# Side-chain changes in a minibinder against a pentatricopeptide repeat protein

The binder covers a largely helical surface of its target, a pentatricopeptide repeat-containing protein from Pentapetalae. Lysines and arginines are plentiful there, interspersed with neutral polar residues and a few nonpolar ones. All structures and binding outcomes described here come from computation, not measurement.

Target sequence: MDFLMLITAYGKQGDFIKAKRVLSYMNRNGYVPSVGSHTALMEAYGRGGQYNKGKAVFRRMQTSGPEPSALTYQVILKISVEGNKFKEADAVFEDLIKDEKSPLKPDQNMFHMMIYMHRKAGNYEKARKFFLLNG

Starting design, a 94-residue minibinder: DIEVRIVRDMINKDLDEDEVQDGVHEVVLAFEDIVDKQGDREALRLLKEIEREAEKVARYKKKGDKRRYKRAAERLLRLVKRFLRRSERNRRRR

Backbone model:
């Protein structure tokens, strides 16, 4: 059984109940969930309206592994923006910028999300700042 | 332990409602994984108590009931420590 494909499908559907069941089954049977599996659970929570639980998954990855991937950062940023969690979205973006030794850099989609979010929040000076950084 | 520190901060720092919610979710997620890996029914029962007490902590924070909030957070801290001690005993038996 391909657990990654299964949890990814549930993640895209926002079915965090089934996504969590797959992860729990993996843990009970000695399988080690990958970065992709954790990221899919994050996506399931975000699309399913459980954005705070998705954020908790991300924090666990940062402290206990597996290390977040570029896709992981795209997903956590997306669910933070969709949840109107502006402080959390800013913090995620700052993590990417501050880590000079990481190969992970913000991409165009991430900049566009930050611009959109700050305009929506009325933070026009911050939105302009991200627009200028994108260049 | 990260989970002990998270709950200790609820007692000793002036956290806002979002920070309290974030901490609760992080602790519960970590303990769900432990219960799944160890299969311990008593740890599962203790996790249920932790979830219920965490809901009280969040509720009293929202209401601004500082006395009940602190008392619930202190009970939560004791439950978290008890869970971690049981989890450590289970790990050593393997």
């Amino acid at each position: 059984m391909d657990f990654l494909m299964l949890i990814t499908a549930y993640g895209k559907q926002g079915d965090f109940i089934k996504a969590k069941r797959v992860l729990s089954y993996m843990n009970r049977n000695g399988y080690v969930p990958s970065v992709g599996s954790h990221t899919a659970l994050m996506e399931a929570y975000g699309r399913g309206g459980q954005y705070n639980k998705g954020k908790a998954v991300f924090r666990r990855m940062q402290t206990s592994g597996p290390e977040p991937s570029a896709l992981t950062y795209q997903v956590i940023l997306k669910i933070s923006v969709e949840g109107n969690k502006f402080k959390e979205a800013d913090a995620v973006f700052e993590d990417l910028i501050k880590d000079e030794k990481s190969p992970l850099k913000p991409d165009q989609n991430m900049f566009h999300m930050m611009i959109y979010m700050h305009r929506k929040a009325g933070n026009y000076e911050k939105a302009r700042k991200f627009f200028l950084l994108n260049g | 332990d990260i989970e002990v520190r998270i709950v200790r901060d609820m007692i000793n720092k002036d956290l806002d409602e979002d920070e309290v919610q974030d901490g609760v979710h992080e602790v519960v997620l970590a303990f769900e994984d432990i219960v799944d890996k160890q299969g311990d029914r008593e740890a599962l029962r203790l996790l249920k108590e932790i979830e219920r007490e965490a809901e009280k902590v969040a509720r009293y924070k929202k209401k601004g009931d500082k006395r009940r909030y602190k008392r619930a957070a202190e009970r939560l801290l004791r439950l978290v420590k008890r869970f971690l001690r049981r989890s450590e005993r289970n790990r050593r038996r393997r």

The starting design meets the target mainly through helix 2. Binder Asp22, Glu26, Glu32 and Asp33 form salt bridges, Leu29 rests against target Ala56 and Val57, and binder Asp36 and Lys37 reach target Ser24 and Asn27, respectively. Each round modifies the best design so far and is compared with it.

## Round 1: p.Gln21Lys + p.His25Asp + p.Lys37Arg

The predicted verdict on p.Gln21Lys + p.His25Asp + p.Lys37Arg is that it stabilizes binding. Binder His25 lies against target Asn52 and Lys53, whereas Asp25 forms a salt bridge with Lys53. Binder Gln21 has no steady partner, and Lys21 only grazes target Asn52. Binder Arg37 keeps the contact with target Asn27, while binder Asp36 gains one with target Arg28.

The new charge pair is a plausible contributor, but the effects of the changes cannot be separated. All three are carried forward.

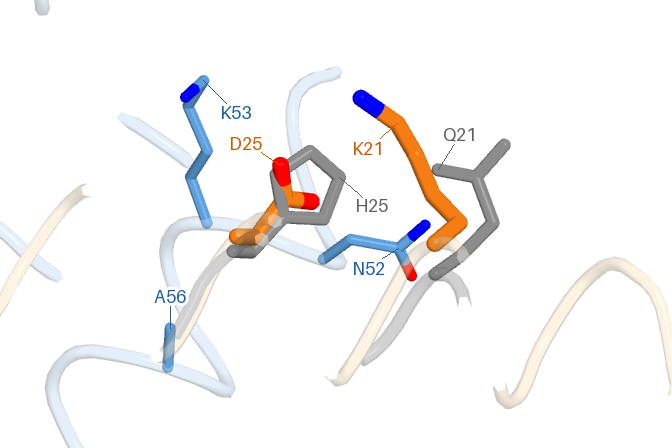
Binder changes p.His25Asp and p.Gln21Lys, with old side chains in gray, new ones in orange, and target Asn52, Lys53 and Ala56 in blue. Here and below, any dashes link polar atoms that lie close in one sampled model; a bond that most other predictions lack is treated as absent in the text.

## Round 2: p.Arg37Phe

Versus the best design so far, the p.Arg37Phe variant is predicted to be a far weaker binder. Binder Arg37, on helix 2, leans against target Asn27; with phenylalanine, the binder cannot be placed reliably. A rigid aromatic ring may be a poor substitute for a flexible, charged side chain beside this polar amide. Arg37 stays.

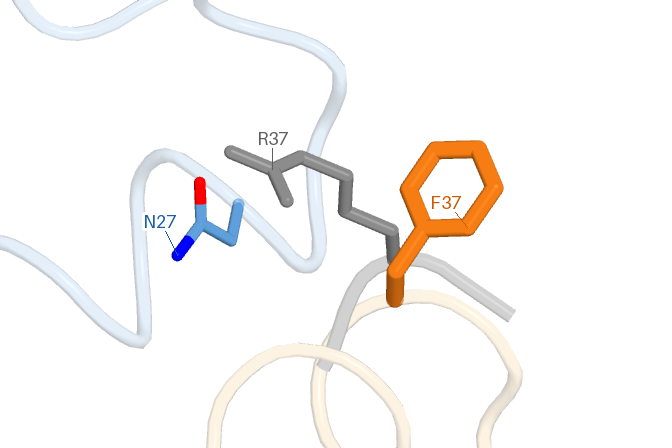
Binder change p.Arg37Phe beside target Asn27.

## Round 3: p.Asp22Phe

If p.Asp22Phe is made, the binder is expected to bind far worse. Binder Asp22, on helix 2, forms a salt bridge with target Lys55, and the variant yields no trustworthy model of the complex. Phenylalanine removes the charge and adds considerable bulk, which may be difficult to fit against the target helix. The change is discarded.

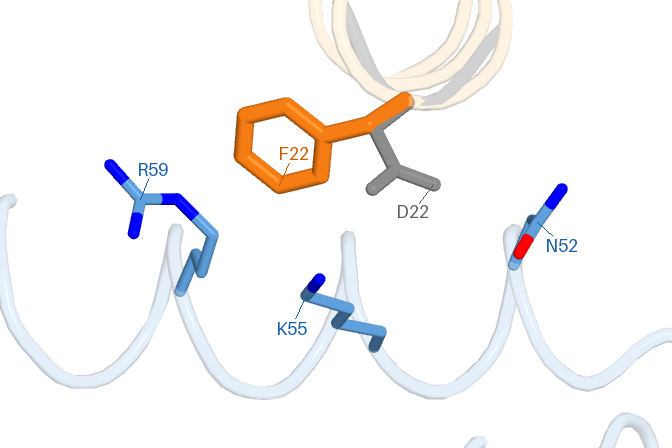
Binder change p.Asp22Phe, overlaid on the earlier design's pose, with target Asn52, Lys55 and Arg59.

## Round 4: p.Arg37Ala

The takeaway for p.Arg37Ala is that predicted binding deteriorates sharply. Binder Arg37 reaches target Asn27, but the alanine variant has no well-defined position on the target. A methyl group is probably too short for that contact, and the result suggests that simply avoiding bulk is not enough here. Arginine is retained.

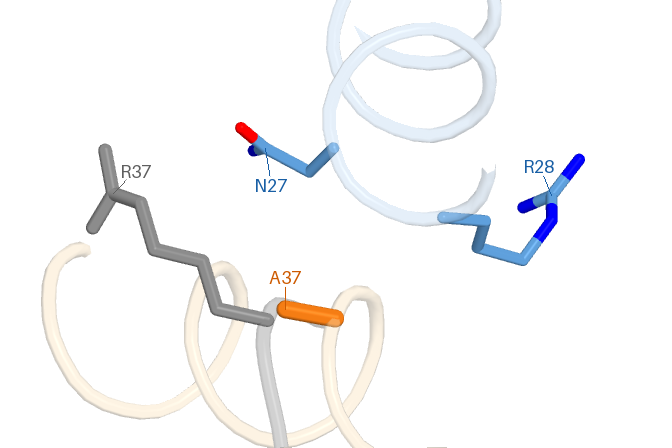
Binder change p.Arg37Ala with target Asn27 and Arg28.

## Round 5: p.Glu26Lys

With p.Glu26Lys, binding is expected to decrease greatly relative to the best design so far. Binder Glu26, on helix 2, lies along target Arg59 and forms a salt bridge with it. The lysine variant cannot be docked with confidence. Reversing the charge near target Arg59 and Arg60 plausibly turns attraction into repulsion. Glu26 stays.

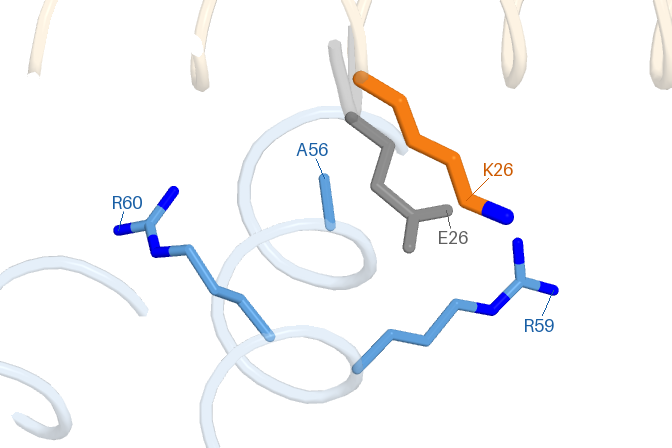
Binder change p.Glu26Lys with target Ala56, Arg59 and Arg60.

## Round 6: p.Lys21Arg

For p.Lys21Arg, the computed verdict is roughly neutral for binding. On helix 2, binder Arg21 makes fuller contact with target Asn52 than lysine does, but the salt bridge between binder Asp25 and target Lys53 disappears. The gain and loss may offset each other, or both may matter little. The design keeps Lys21.

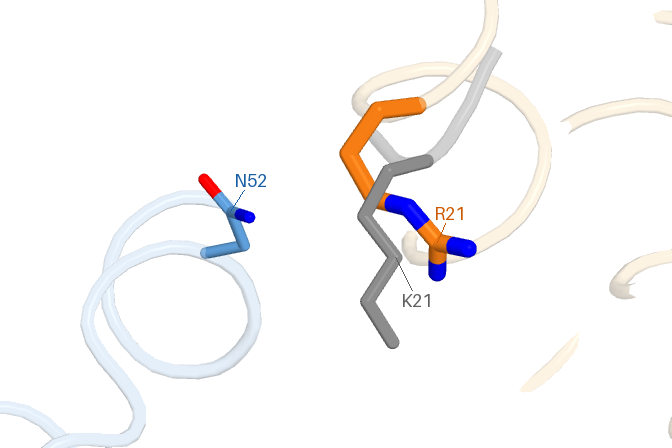
Binder change p.Lys21Arg beside target Asn52.

## Round 7: p.Lys21Tyr

Compared with the best design so far, the p.Lys21Tyr variant is modelled as a much weaker binder. Binder Lys21 only brushes target Asn52, yet tyrosine leaves the placement of the whole binder uncertain. So light a contact does not explain the loss, although the tolerance of arginine suggests a preference for a flexible, positive side chain. Lys21 remains.

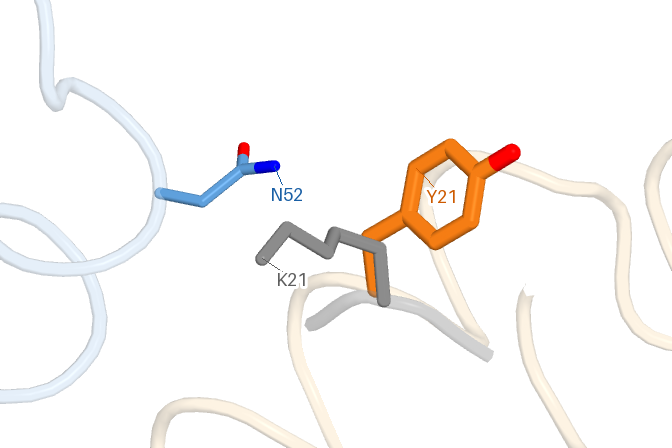
Binder change p.Lys21Tyr beside target Asn52.

## Round 8: p.Arg37Gln

If p.Arg37Gln is made, the binder is predicted to bind much worse. The contact of binder Arg37 with target Asn27 gives way to an unreliable model, even though glutamine could in principle hydrogen-bond to asparagine. Taken with phenylalanine, alanine and the original lysine, this points to a need for length and positive charge. Contact with a neutral asparagine does not itself explain why charge would matter. Arg37 is kept.

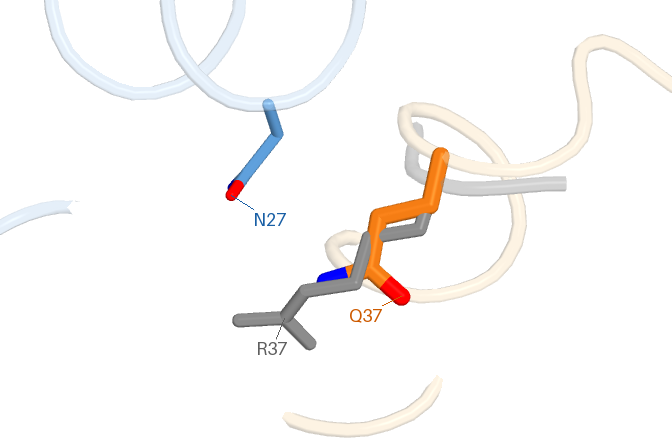
Binder change p.Arg37Gln beside target Asn27.

## Round 9: p.Ala30Pro

For p.Ala30Pro, the upshot is that modelled binding deteriorates severely. Binder Ala30 sits within helix 2 against target Arg60, and the variant has no dependable bound arrangement. Proline lacks the backbone amide hydrogen that a regular helix needs, so it may distort the segment carrying most of the interface. Ala30 stays.

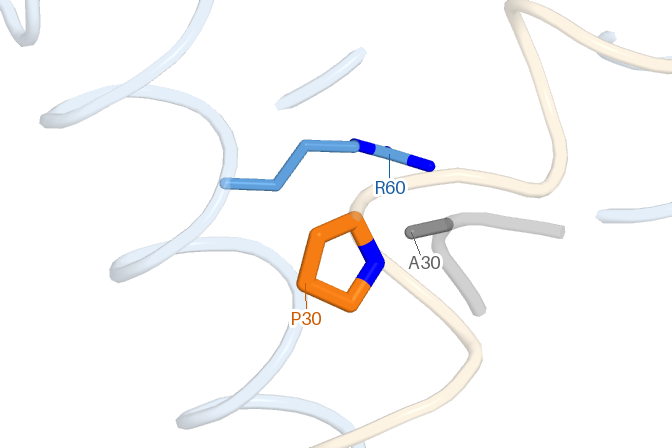
Binder change p.Ala30Pro beside target Arg60.

## Round 10: p.Glu3Asp

Once p.Glu3Asp is introduced, binding is expected to increase relative to the best design so far. Binder position 3, on helix 1, forms a salt bridge with target Arg60 with either acid. With aspartate, binder Glu26 also settles against Arg60 and pairs with its charge, while binder Asp25 loses its salt bridge to target Lys53. The shorter acid may hold Arg60 where both binder helices can engage it. Asp3 is carried forward.

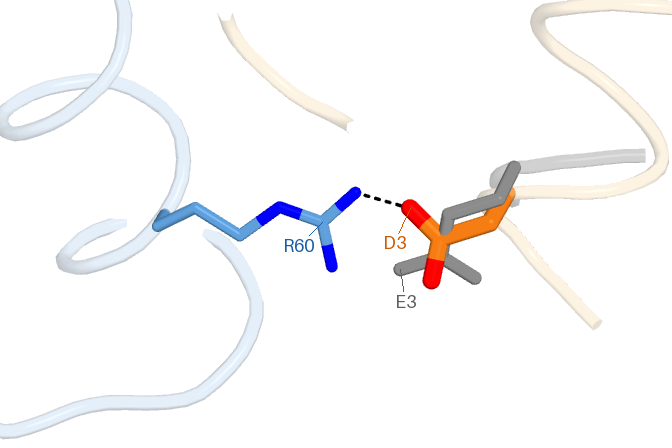
Binder change p.Glu3Asp beside target Arg60.

## Round 11: p.Leu29Asp + p.Glu32Met + p.Asp36Gly

The predicted verdict on p.Leu29Asp + p.Glu32Met + p.Asp36Gly is that it strongly destabilizes binding. Beforehand, binder Leu29 nestles against target Tyr45, Lys53 and Ala56, and binder Glu32 pairs with target Lys20. Binder Asp36 hydrogen-bonds to target Ser24 and forms a salt bridge with Arg28. Afterward, no credible complex emerges.

These helix 2 changes put a charge at a hydrophobic contact, remove acids from basic partners and introduce a glycine that may loosen the helix. Any of them could be responsible, and none is kept.

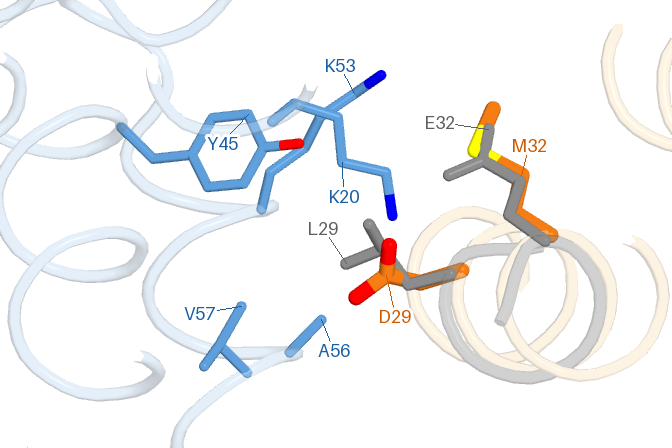
Binder changes p.Leu29Asp and p.Glu32Met, overlaid on the earlier design's pose, with target Lys20, Tyr45, Lys53, Ala56 and Val57.

## Round 12: p.Ala30Gln

Against the best design so far, the p.Ala30Gln variant is predicted to be far weaker at binding. Binder Ala30 fits against target Arg60, whereas the glutamine variant cannot be positioned with any certainty. Unlike proline, glutamine is comfortable in helices, so limited room is the likelier explanation here. Alanine is retained.

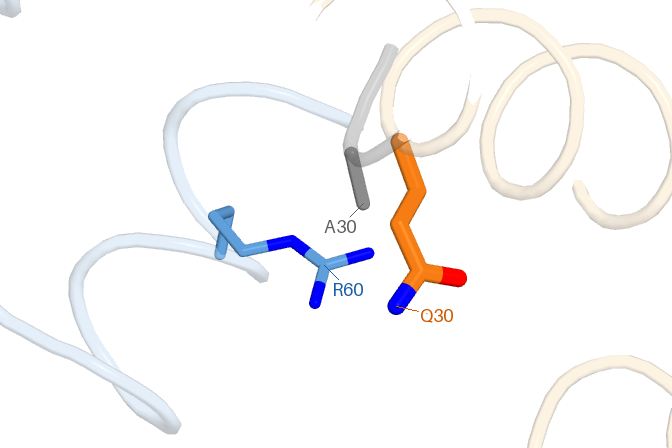
Binder change p.Ala30Gln beside target Arg60.

## Round 13: p.Asp25Phe

If p.Asp25Phe is made, the binder is expected to bind worse. At this stage binder Asp25 only skims target Asn52, Lys53 and Ala56. Phe25 rests against Asn52, but binder Ile2 loses contact with target Thr63, and binder Asp36 loses its salt bridge to target Arg28. These distant losses suggest that accommodating the ring shifts the binder. Asp25 stays.

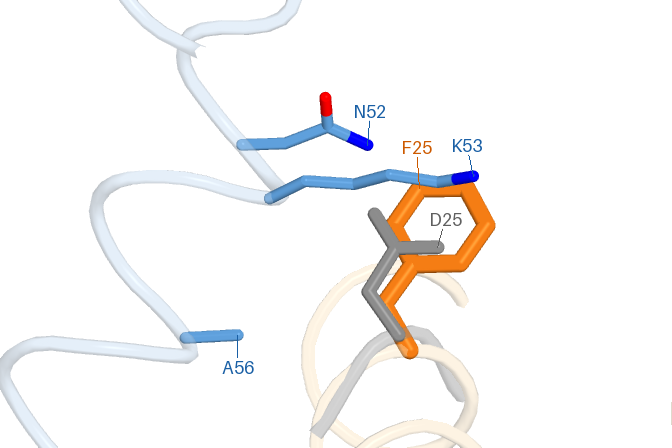
Binder change p.Asp25Phe with target Asn52, Lys53 and Ala56.

## Round 14: p.Glu32Asp

The takeaway for p.Glu32Asp is that computed binding deteriorates greatly. Binder Glu32 lies against target Lys20 and forms a salt bridge with it; with aspartate, the binding mode is unresolved. The charge is unchanged, so the loss may reflect shorter reach or aspartate's lower tendency to form helices. Glu32 is kept.

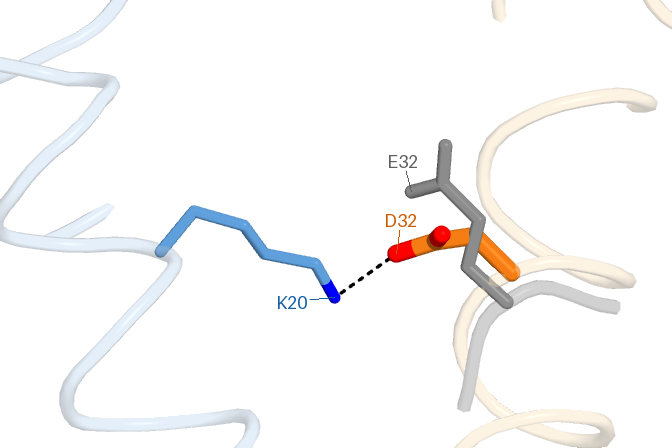
Binder change p.Glu32Asp beside target Lys20.

## Round 15: p.Asp22Thr

With p.Asp22Thr, binding is expected to increase greatly relative to the best design so far. Binder position 22 gives up its salt bridge with target Lys55. Instead, threonine hydrogen-bonds to target Asn52 and fits against Lys55, Ala56 and Arg59. Binder Asp18 gains a backbone hydrogen bond to target Asn52 and a salt bridge with Lys85, in a target loop, while binder Asp25 settles against target Lys53.

Binder Ile2, Leu29 and Ala30 lose their respective contacts with target Thr63, Ala56 and Arg60. Threonine's compact combination of hydroxyl and methyl groups appears to suit this spot better than either a carboxylate or a large ring. Thr22 is carried forward.

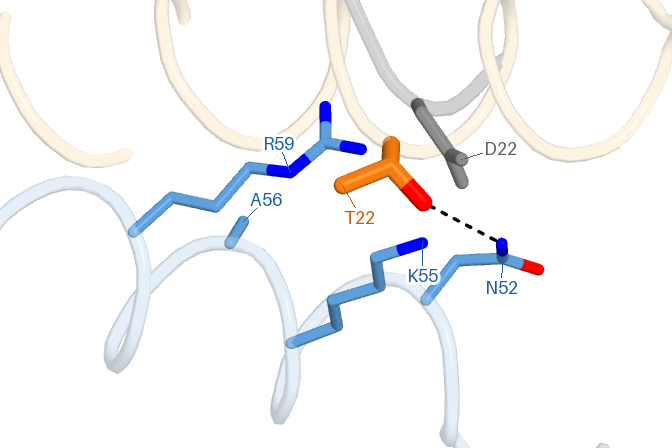
Binder change p.Asp22Thr with target Asn52, Lys55, Ala56 and Arg59.

## Round 16: p.Asp3Glu

For the reversion p.Asp3Glu, the predicted verdict is about neutral for binding. Binder position 3 keeps its salt bridge to target Arg60, while binder Glu26 loses its own. Binder Ile2 regains target Thr63, binder Asp25 hydrogen-bonds to the backbone of target Lys53, and binder Leu29 moves from Lys53 to target Ala56. These exchanges may balance, and the earlier advantage of aspartate seems to depend on the rest of the interface. Asp3 stays.

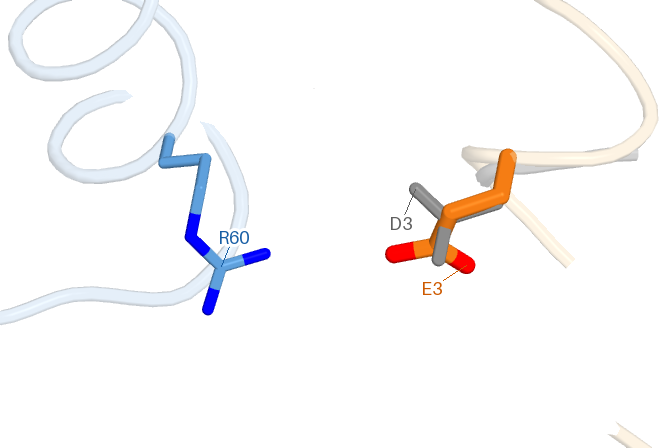
Binder change p.Asp3Glu beside target Arg60.

## Round 17: p.Ile2Gln

Versus the best design so far, the p.Ile2Gln variant is modelled as a comparably good binder. On helix 1, binder Ile2 makes only glancing contact with target Arg60, Thr63 and Ser64. Gln2 lies against Thr63 and hydrogen-bonds to it and to Ser64.

Elsewhere, binder Asp25 gains a hydrogen bond to the backbone of target Lys53, and binder Leu29 trades Lys53 for target Ala56. Binder Glu26 meets target Arg59 but loses its salt bridge to Arg60. The new hydrogen bonds may merely offset that loss or replace bonds to water. Ile2 is retained.

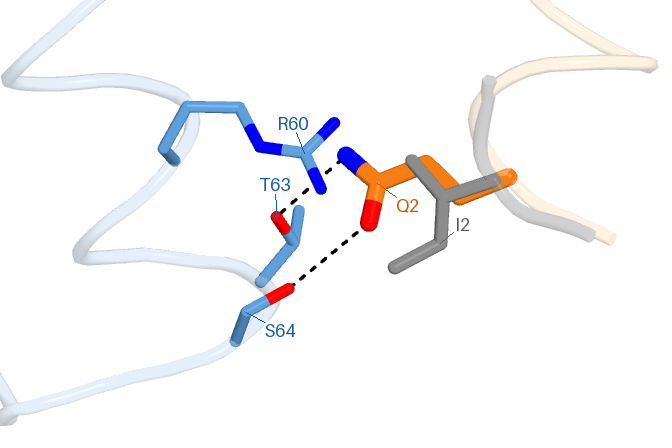
Binder change p.Ile2Gln with target Arg60, Thr63 and Ser64.

## Round 18: p.Asp33Glu

If p.Asp33Glu is made, the binder is predicted to bind about equally well. Binder Asp33 forms a salt bridge with target Lys20 and a hydrogen bond with Asn27, whereas Glu33 only grazes Asn27. Binder Leu29 exchanges target Tyr45 and Lys53 for Val57, binder Asp36 gains contact with target Asn27, and binder Glu32 no longer lies closely against target Lys20. The contacts do not clearly explain why these losses cost so little. Asp33 stays.

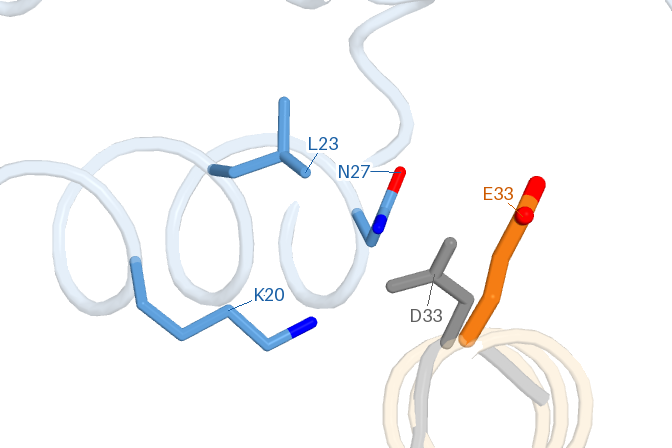
Binder change p.Asp33Glu with target Lys20, Leu23 and Asn27.

## Round 19: p.Thr22Asn

For p.Thr22Asn, the upshot is that predicted binding deteriorates. The hydrogen bond and close fit of binder Thr22 give way to faint contacts with target Asn52, Lys55 and Ala56. Binder Asp18 loses its links to target Asn52 and Lys85, and binder Glu26 leaves target Ala56, although binder Leu29 and Ala30 regain target Ala56 and Arg60, respectively. Being neutral and polar is apparently insufficient, and threonine's branched shape probably matters. Thr22 is kept.

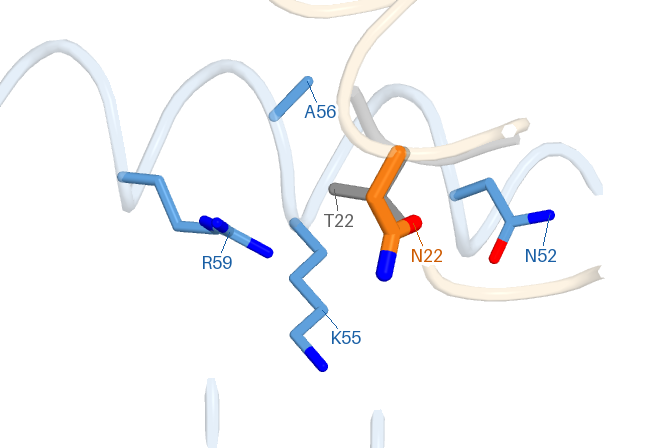
Binder change p.Thr22Asn with target Asn52, Lys55, Ala56 and Arg59.

## The resulting design

The best design overall comes from round 15 and carries p.Glu3Asp + p.Gln21Lys + p.Asp22Thr + p.His25Asp + p.Lys37Arg. It is predicted to bind far better than the starting design, and its interface is modelled with confidence.

Final sequence: DIDVRIVRDMINKDLDEDEVKTGVDEVVLAFEDIVDRQGDREALRLLKEIEREAEKVARYKKKGDKRRYKRAAERLLRLVKRFLRRSERNRRRR

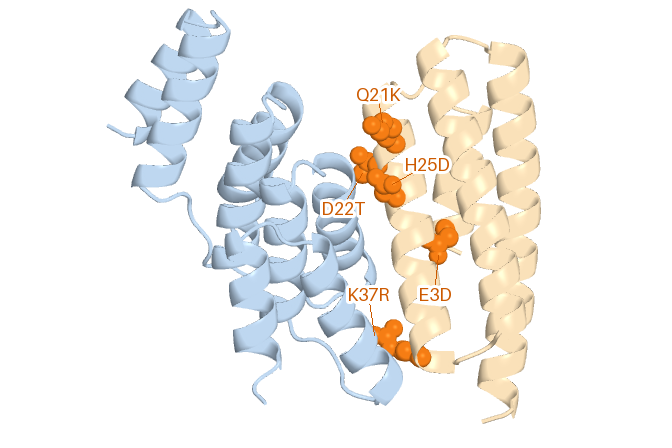
The whole final complex, with the target in pale blue, the binder in pale orange and side chains that differ from the start as orange spheres.

## What this target wants from a binder

The predictions favor an intact helix 2 that presents acids to the target's basic residues, supported by an acid on helix 1. Binder Asp3 and Glu26 pair with target Arg60, and binder Glu32 and Asp33 with target Lys20. Binder Asp18, Asp25 and Asp36 pair with target Lys85, Lys53 and Arg28, respectively. Glutamate is strongly preferred to aspartate at binder position 32, while either acid serves at 3 and 33 in the final design.

Among the binder's other positions, the predictions favor threonine at 22, a small alanine at 30, lysine or arginine at 21, and a long basic side chain such as arginine at 37. Binder Leu29 supplies nonpolar contact with target Tyr45 and Lys53, although neither it nor binder Asp36 is tested alone. Added hydrogen bonds from binder position 2 bring no clear predicted gain.

The predictions disfavor aromatic rings at binder positions 21, 22, 25 and 37, alanine or glutamine at 37, a positive charge at 26, proline or glutamine at 30, and asparagine in place of Thr22.